Side-chain swaps in a nanobody against a low molecular weight phosphatase

The target, a gammaproteobacterial protein of the low molecular weight phosphatase family: MKKVLFLCTGNYYRSRMAEEYFNHLCQEANLDYHADSRGISQSLEGNGNVGNIAHEVVEILKAIAVTCHSQNRKPISVSPQDFVEYDHIIALDRTEHLPMLNENFAAFADRVHYLNVGDVHVEPVYVAVVKLVKQIDSLFHNLNAGDKAF

The starting nanobody: QVQLVESGGGLVQAGGSLRLSCAASGNVDRILSAGWYRQTPGSQRELVATILFDDYGNAGNTNYVDSVKGRFTISGDNAKNTVYLQMSSLKPEDTAVYYCNLRSFSYSTKMVYAYWGQGTQVTVSS

This is the structural model for those sequences.
């Protein structure tokens, strides 16, 4: 089983949705992959996030008929070990996450693939959700076709 | 509510062709992606083909499982809210129930939704 790691800043909203949606696609298609998610920020306390997962993530997953399996777990910061454990590492927003990775995880930054799904301050949630669905669908296409275009 | 209506299945001899259609009934605003899946009794459902749509609703990137590459073609007609699977050079191992899946964005609710068809039987006799 191959492993995919999704990264966003706080592991509260975007990377949680990506994890759950990708795992759902794998289950539907019997693809032997598993996704987890982490936050690039090493300080997840005091960031204004309340509870385990953004309420919007739960509502969006419900609307696309995806069960949220991680609802009871807290956000988790990425560690150096995570960068060597996972076969594919994907950060949700190049503009936001590339500088953060270069600052805190420079040794691993070349291993990371970048999407362009912005946080709630960058773009409306519905825009980000559409982009996320499309980009995760594309990732799933490529992995199902044998890891050629990543 | 949106319902997906599948058609075009049936019995065909090996080497033959079928065209599956999956039409959305009801209000589907913007199709983001679609796919065809198949399932045999006692097995998990498997992906057959997928198609992505661009920001203007035009059919874009397509992908196929290796076992159907060169034989099957997925396409979409966004104006008709319909997705097709053209199947040629059919083999007995293509026998399955075929399901379509569609993900769309609703302009009114600003939400993404997923829809599944009821399935259409394809039987390929040797």
């Amino acid at each position: 089983m191959k492993k995919v790691l999704f990264l966003c800043t706080g592991n509260y909203y975007r990377s949680r949705m990506a994890e759950e949606y990708f795992n759902h696609l794998c289950q539907e298609a019997n693809l032997d992959y598993h996704a987890d998610s982490r936050g690039i920020s090493q300080s997840l306390e005091g960031n204004g996030n309340v509870g385990n997962i953004a309420h919007e993530v739960v509502e969006i997953l419900k609307a696309i008929a995806v069960t949220c399996h991680s609802q009871n777990r807290k956000p988790i910061s990425v560690s150096p070990q995570d960068f060597v454990e996972y076969d594919h590492i994907i950060a949700l927003d190049r503009t936001e996450h590339l500088p953060m990775l270069n600052e805190n995880f420079a040794a691993f930054a070349d291993r990371v693939h970048y999407l362009n799904v912005g946080d709630v301050h960058v773009e409306p949630v519905y825009v980000a959700v559409v982009k996320l669905v499309k980009q995760i669908d594309s990732l799933f296409h490529n992995l199902n076709a044998g890891d050629k275009a990543f | 509510q949106v319902q997906l209506v599948e058609s075009g299945g049936g019995l065909v001899q090996a080497g033959g062709s079928l065209r599956l259609s999956c039409a959305a009934s009801g209000n589907v605003d913007r199709i983001l992606s679609a796919g065809w899946y198949r399932q045999t009794p006692g097995s998990q459902r498997e992906l057959v083909a997928t198609i992505l749509f661009d920001d203007y609703g035009n059919a874009g990137n397509t992908n196929y499982v290796d076992s159907v590459k060169g034989r099957f073609t997925i396409s979409g007609d966004n104006a008709k809210n319909t997705v097709y699977l053209q199947m040629s050079s059919l083999k007995p191992e293509d026998t399955a129930v075929y399901y379509c899946n569609l993900r769309s964005f609703s302009y009114s609710t600003k939400m993404v939704y997923a829809y599944w068809g009821q399935g259409t039987q394809v039987t390929v006799s040797s």

The site is mostly helical. Target I60, A63, I64, Y126, V129 and V130 offer a largely nonpolar surface to the binder's CDR3 loop. CDR1 and CDR2 meet target K134, D137 and H141, while the framework reaches target E28, A29 and F140. Residues are numbered sequentially, without an antibody numbering scheme.

Every structure here is predicted, and every outcome reflects a computed score for the interface. Each mutant is made from the working design, the best so far, and is dropped unless it improves on it.

1. Q: What does R103K+F105V do in CDR3? A: It gives a better predicted binder, which becomes the working design. Binder K103 keeps the arginine's hydrogen bond and packing with target Y21 but loses its salt bridge to E28. Binder F105 lies against target Y126 and V130, whereas the smaller valine only grazes V130. These losses do not explain the gain, and neither swap can be credited alone.

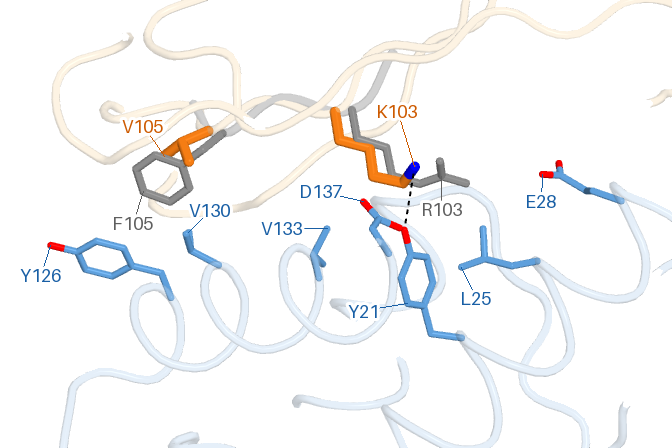
R103K+F105V near target Y21, E28, Y126 and V130, with old side chains gray, new ones orange and target residues blue. The close-ups each come from a single predicted structure, whose polar contacts are dashed; a bond that most other predictions lack is treated as absent in the text.

2. Q: How does F53W+K103H fare? A: It is far inferior by the score. In the working design, F53 in CDR2 brushes target K134, and K103 hydrogen-bonds to Y21. The mutant has no reliable placement, so its contacts are unknown. Tryptophan adds bulk, and histidine lacks lysine's reach and dependable charge; either could matter.

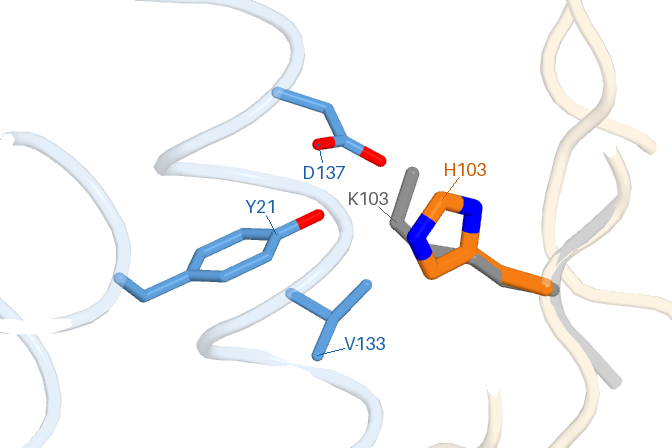
K103H laid onto the earlier design's pose, near target Y21, V133 and D137.

3. Q: What happens with A114S in CDR3? A: The modelled interaction gets much weaker. Binder A114 rests against target I64, and with serine the complex cannot be placed with confidence. The swap adds only a hydroxyl, which suggests that a polar group is unwelcome beside this hydrocarbon side chain.

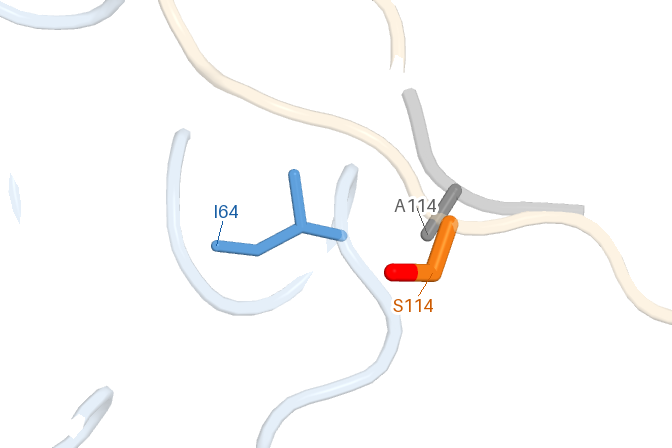
A114S laid onto the earlier design's pose, beside target I64.

4. Q: What comes of L32F+K110W? A: This mutant is expected to be a much weaker binder. L32 in CDR1 normally touches target V130, and K110 in CDR3 lies along Y126. With both replaced by aromatics, no trustworthy pose emerges. Crowding or the lost positive charge may be responsible.

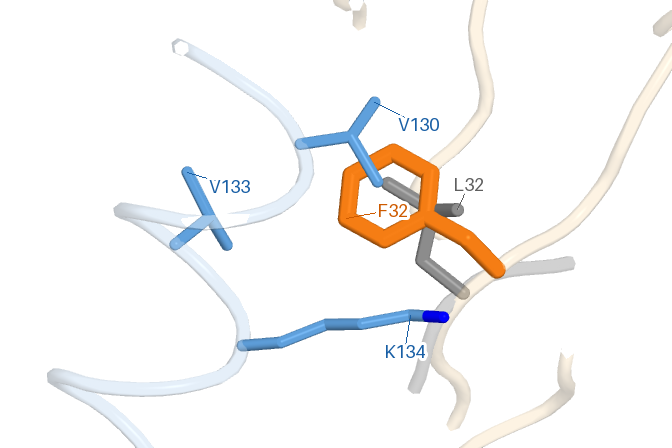
L32F near target V130, V133 and K134.

5. Q: What is the effect of S33H in CDR1? A: The result is a far poorer predicted binder. Binder S33 hydrogen-bonds to target D137, while the histidine mutant's position is uncertain. Histidine can donate hydrogen bonds too, but its ring may be too large for this spot.

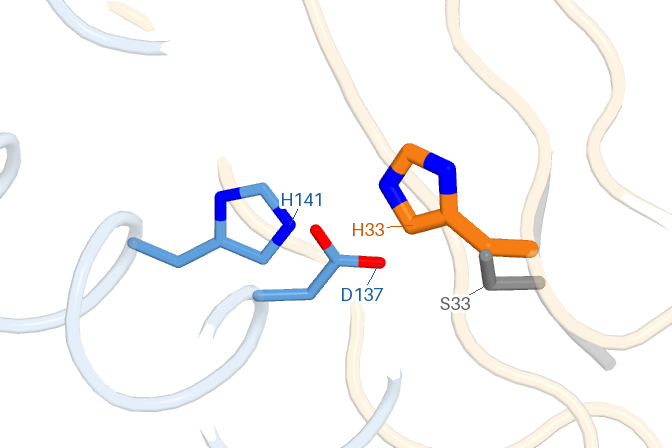
S33H near target D137 and H141.

6. Q: How does D54E+Y113F compare? A: By the score, it is greatly inferior. D54 in CDR2 makes glancing contact with target K134, and Y113 in CDR3 rests on A63. Adding a methylene to one and removing a hydroxyl from the other looks mild, yet leaves no dependable pose. The old contacts do not say why.

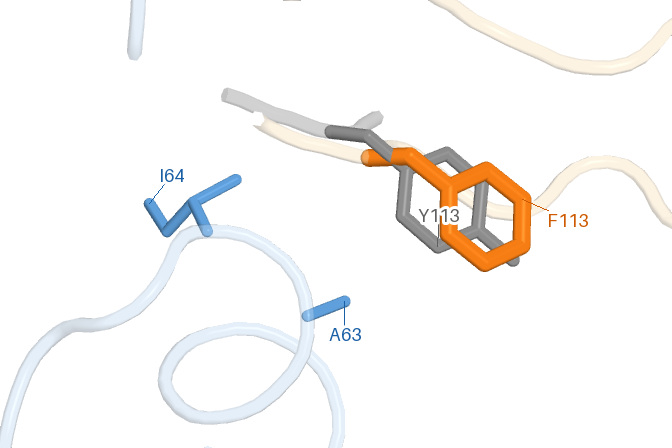
Y113F beside target A63 and I64.

7. Q: What about L52M+Y113F? A: Predicted binding weakens sharply. L52 in CDR2 sits against target S138 and Y113 against A63, but the mutant's contacts cannot be assigned reliably. Flexible methionine may fit less snugly than branched leucine. Y113F, shared with mutant 6, is also a suspect.

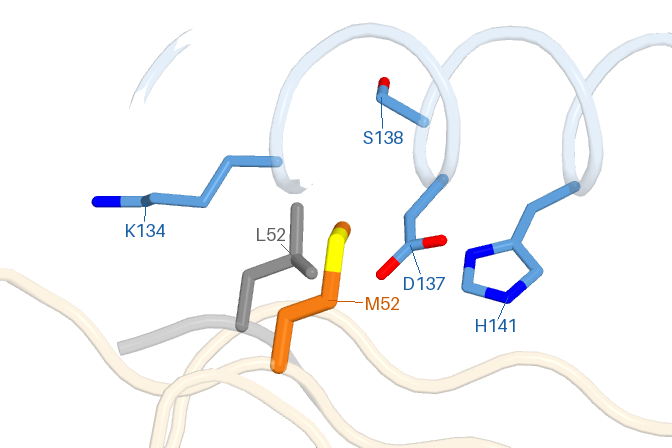
L52M among target K134, D137, S138 and H141.

8. Q: Where does L32M+K110H lead? A: It leads to a much poorer predicted binder. The residues facing target V130 and Y126 change, and the model cannot settle on a convincing complex. Methionine is near leucine in size, so added bulk is a less likely cause than in mutant 4. Both mutants give up the charge at binder position 110, though neither isolates that change.

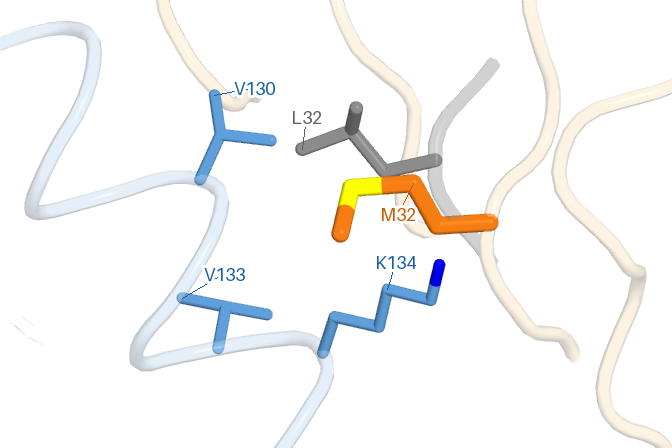
L32M near target V130, V133 and K134.

9. Q: What does S33T+V112T change? A: The modelled interaction becomes far weaker, and the pose is uncertain. Binder S33 bonds to target D137, while V112 in CDR3 nestles among I64, V129 and V130. Threonine mimics valine's shape but would bring a hydroxyl into that oily patch. This is a plausible cost, although the extra methyl at 33 could also contribute.

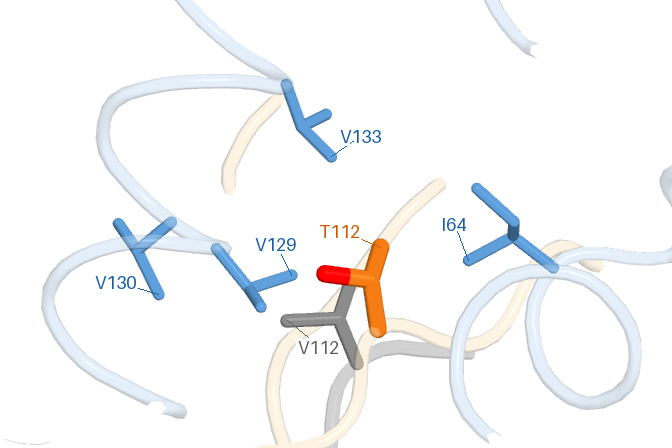
V112T laid onto the earlier design's pose, among target I64, V129, V130 and V133.

10. Q: How does V105L+K110R fare? A: It is superior by the score and becomes the working design. Binder L105 sits firmly against target V130, which valine only grazes. R110 keeps lysine's contact with Y126, and framework Y37 gains a hydrogen bond to target E28. Leucine's reach and arginine's flat, charged tip, well suited to an aromatic ring, may both help; their shares are unknown.

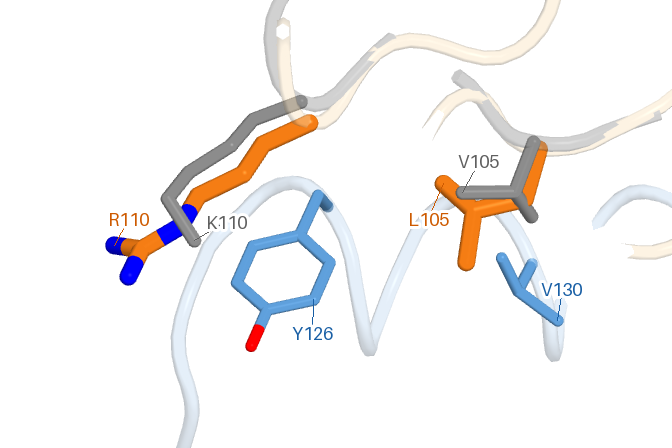
V105L+K110R beside target Y126 and V130.

11. Q: What follows from R110N+A114E? A: A far weaker binder is expected, with no credible placement. In the working design, R110 meets target Y126, while A114 touches I64 and forms a backbone-to-backbone hydrogen bond with A63. Asparagine is short and neutral, and glutamate would put a charge beside I64. The latter fits the lesson of A114S, but either swap could be at fault.

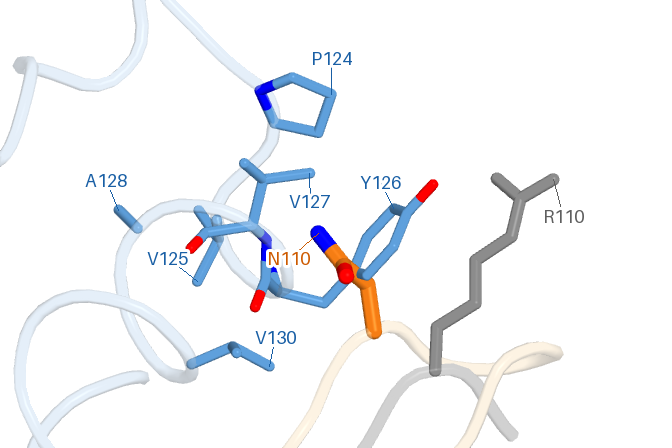
R110N laid onto the earlier design's pose, near target V125, Y126, V127 and V130.

12. Q: What does R110Y do by itself? A: It makes a much poorer predicted binder. Tyrosine still lies against target Y126, so that contact alone does not explain the loss. The inference is that binder position 110 benefits from something lysine and arginine share, such as positive charge or a long, flexible chain.

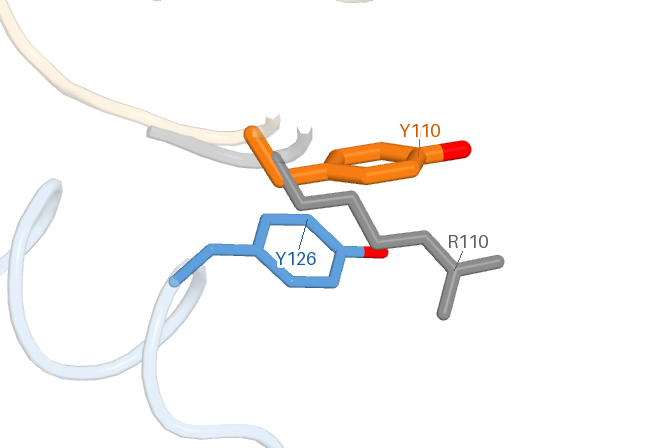
R110Y beside target Y126.

13. Q: How does R110L+Y113F compare? A: It is far inferior by the score. Binder L110 still meets target Y126, and F113 still meets A63, so the contacts offer little explanation. Losing the charge at 110 echoes mutant 12. Y113F again accompanies a large drop, but has not been tried alone.

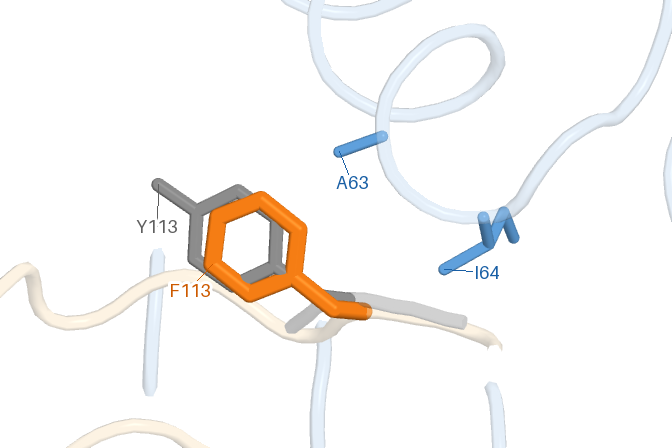
Y113F against target A63 and I64.

14. Q: What is the effect of T50L in CDR2? A: The modelled interaction is greatly weakened. Binder T50 hydrogen-bonds to target H141, whereas leucine simply presses against F140 and H141. The new nonpolar contact apparently cannot replace a small, well-placed polar partner for the histidine.

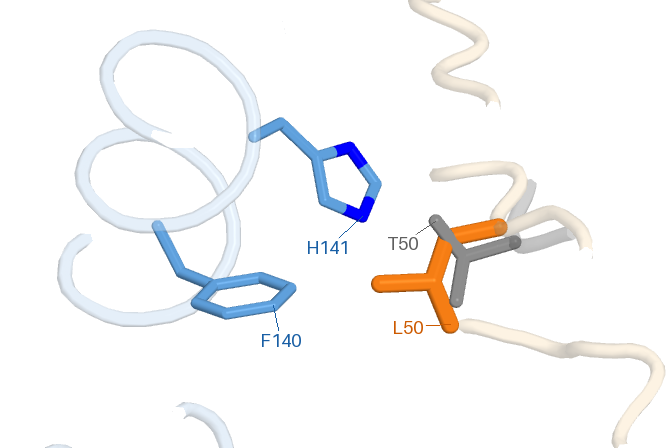
T50L against target F140 and H141.

15. Q: What happens with R30N+R110G? A: The mutant is expected to bind much more weakly, and its pose is unreliable. R30 in CDR1 sits near the like charge of target K134, so a neutral residue might relieve repulsion. Glycine, however, removes the side chain that meets Y126 and may loosen CDR3. Any benefit of R30N would be hidden.

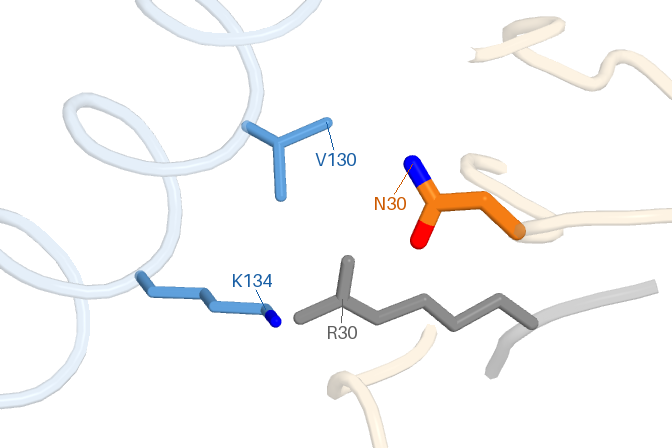
R30N near target V130 and K134.

16. Q: What comes of D55K+L105V? A: It is a poorer predicted binder, and it docks differently. D55 in CDR2 forms a salt bridge with target K134, while L105 contacts V130. In the new pose, K55 lies against target D110 and V105 just brushes target R111. Valine at 105 is compatible with the original site in mutant 1, so the charge reversal facing K134 is the likelier cause of the move.

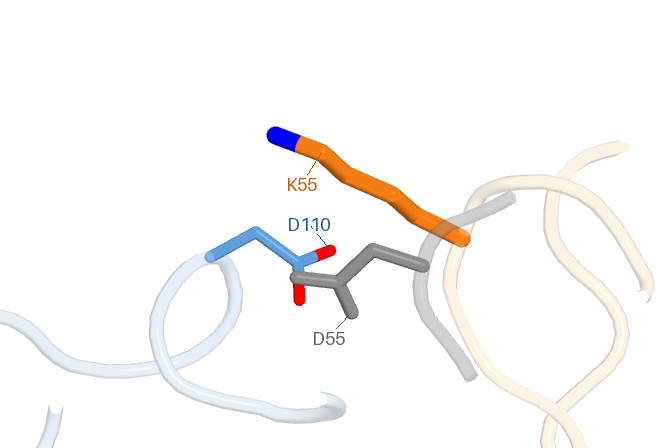
D55K near target D110, with the old binder laid onto the new pose.

17. Q: How does S33N fare? A: The modelled interaction gets stronger, and the swap is kept. Asparagine preserves serine's hydrogen bond to target D137. Elsewhere, binder L32 gains contact with target V133, and K103 with I64. An amide, smaller than the histidine ring of mutant 5, may satisfy D137 while letting the loops settle more closely.

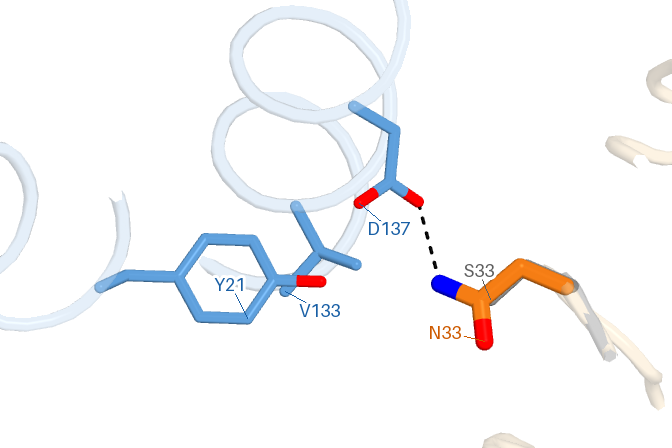
S33N near target Y21, V133 and D137.

Mutant 17 is the best design overall. It differs from the start by S33N+R103K+F105L+K110R, is far superior to it by the score, and has a confidently predicted interface.

Its sequence: QVQLVESGGGLVQAGGSLRLSCAASGNVDRILNAGWYRQTPGSQRELVATILFDDYGNAGNTNYVDSVKGRFTISGDNAKNTVYLQMSSLKPEDTAVYYCNLKSLSYSTRMVYAYWGQGTQVTVSS

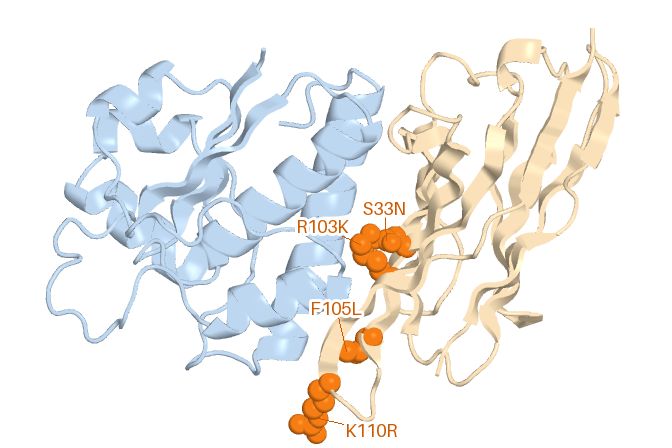
The whole final complex, with the target pale blue, the binder pale orange and side chains that differ from the start as orange spheres.

The predictions favor a binder that covers the nonpolar patch around target I64, V129, V130 and V133 with modest aliphatic side chains: L32, L105, V112 and A114. Around these, they favor arginine or lysine at binder 110 against target Y126, asparagine at 33 for D137, threonine at 50 for H141, and aspartate at 55 for K134. The best design also has K103 against target Y21, L52 against D137 and H141, and Y113 against A63, with framework Y37, L47 and N63 reaching target E28, F140 and N144 respectively.

The clearest swaps to avoid, each tested alone, are serine at 114, histidine at 33, leucine at 50 and tyrosine at 110. Paired swaps also caution against other uncharged residues at 110, a polar group at 112, a positive charge at 55 and removing the hydroxyl of Y113, though their separate effects remain uncertain.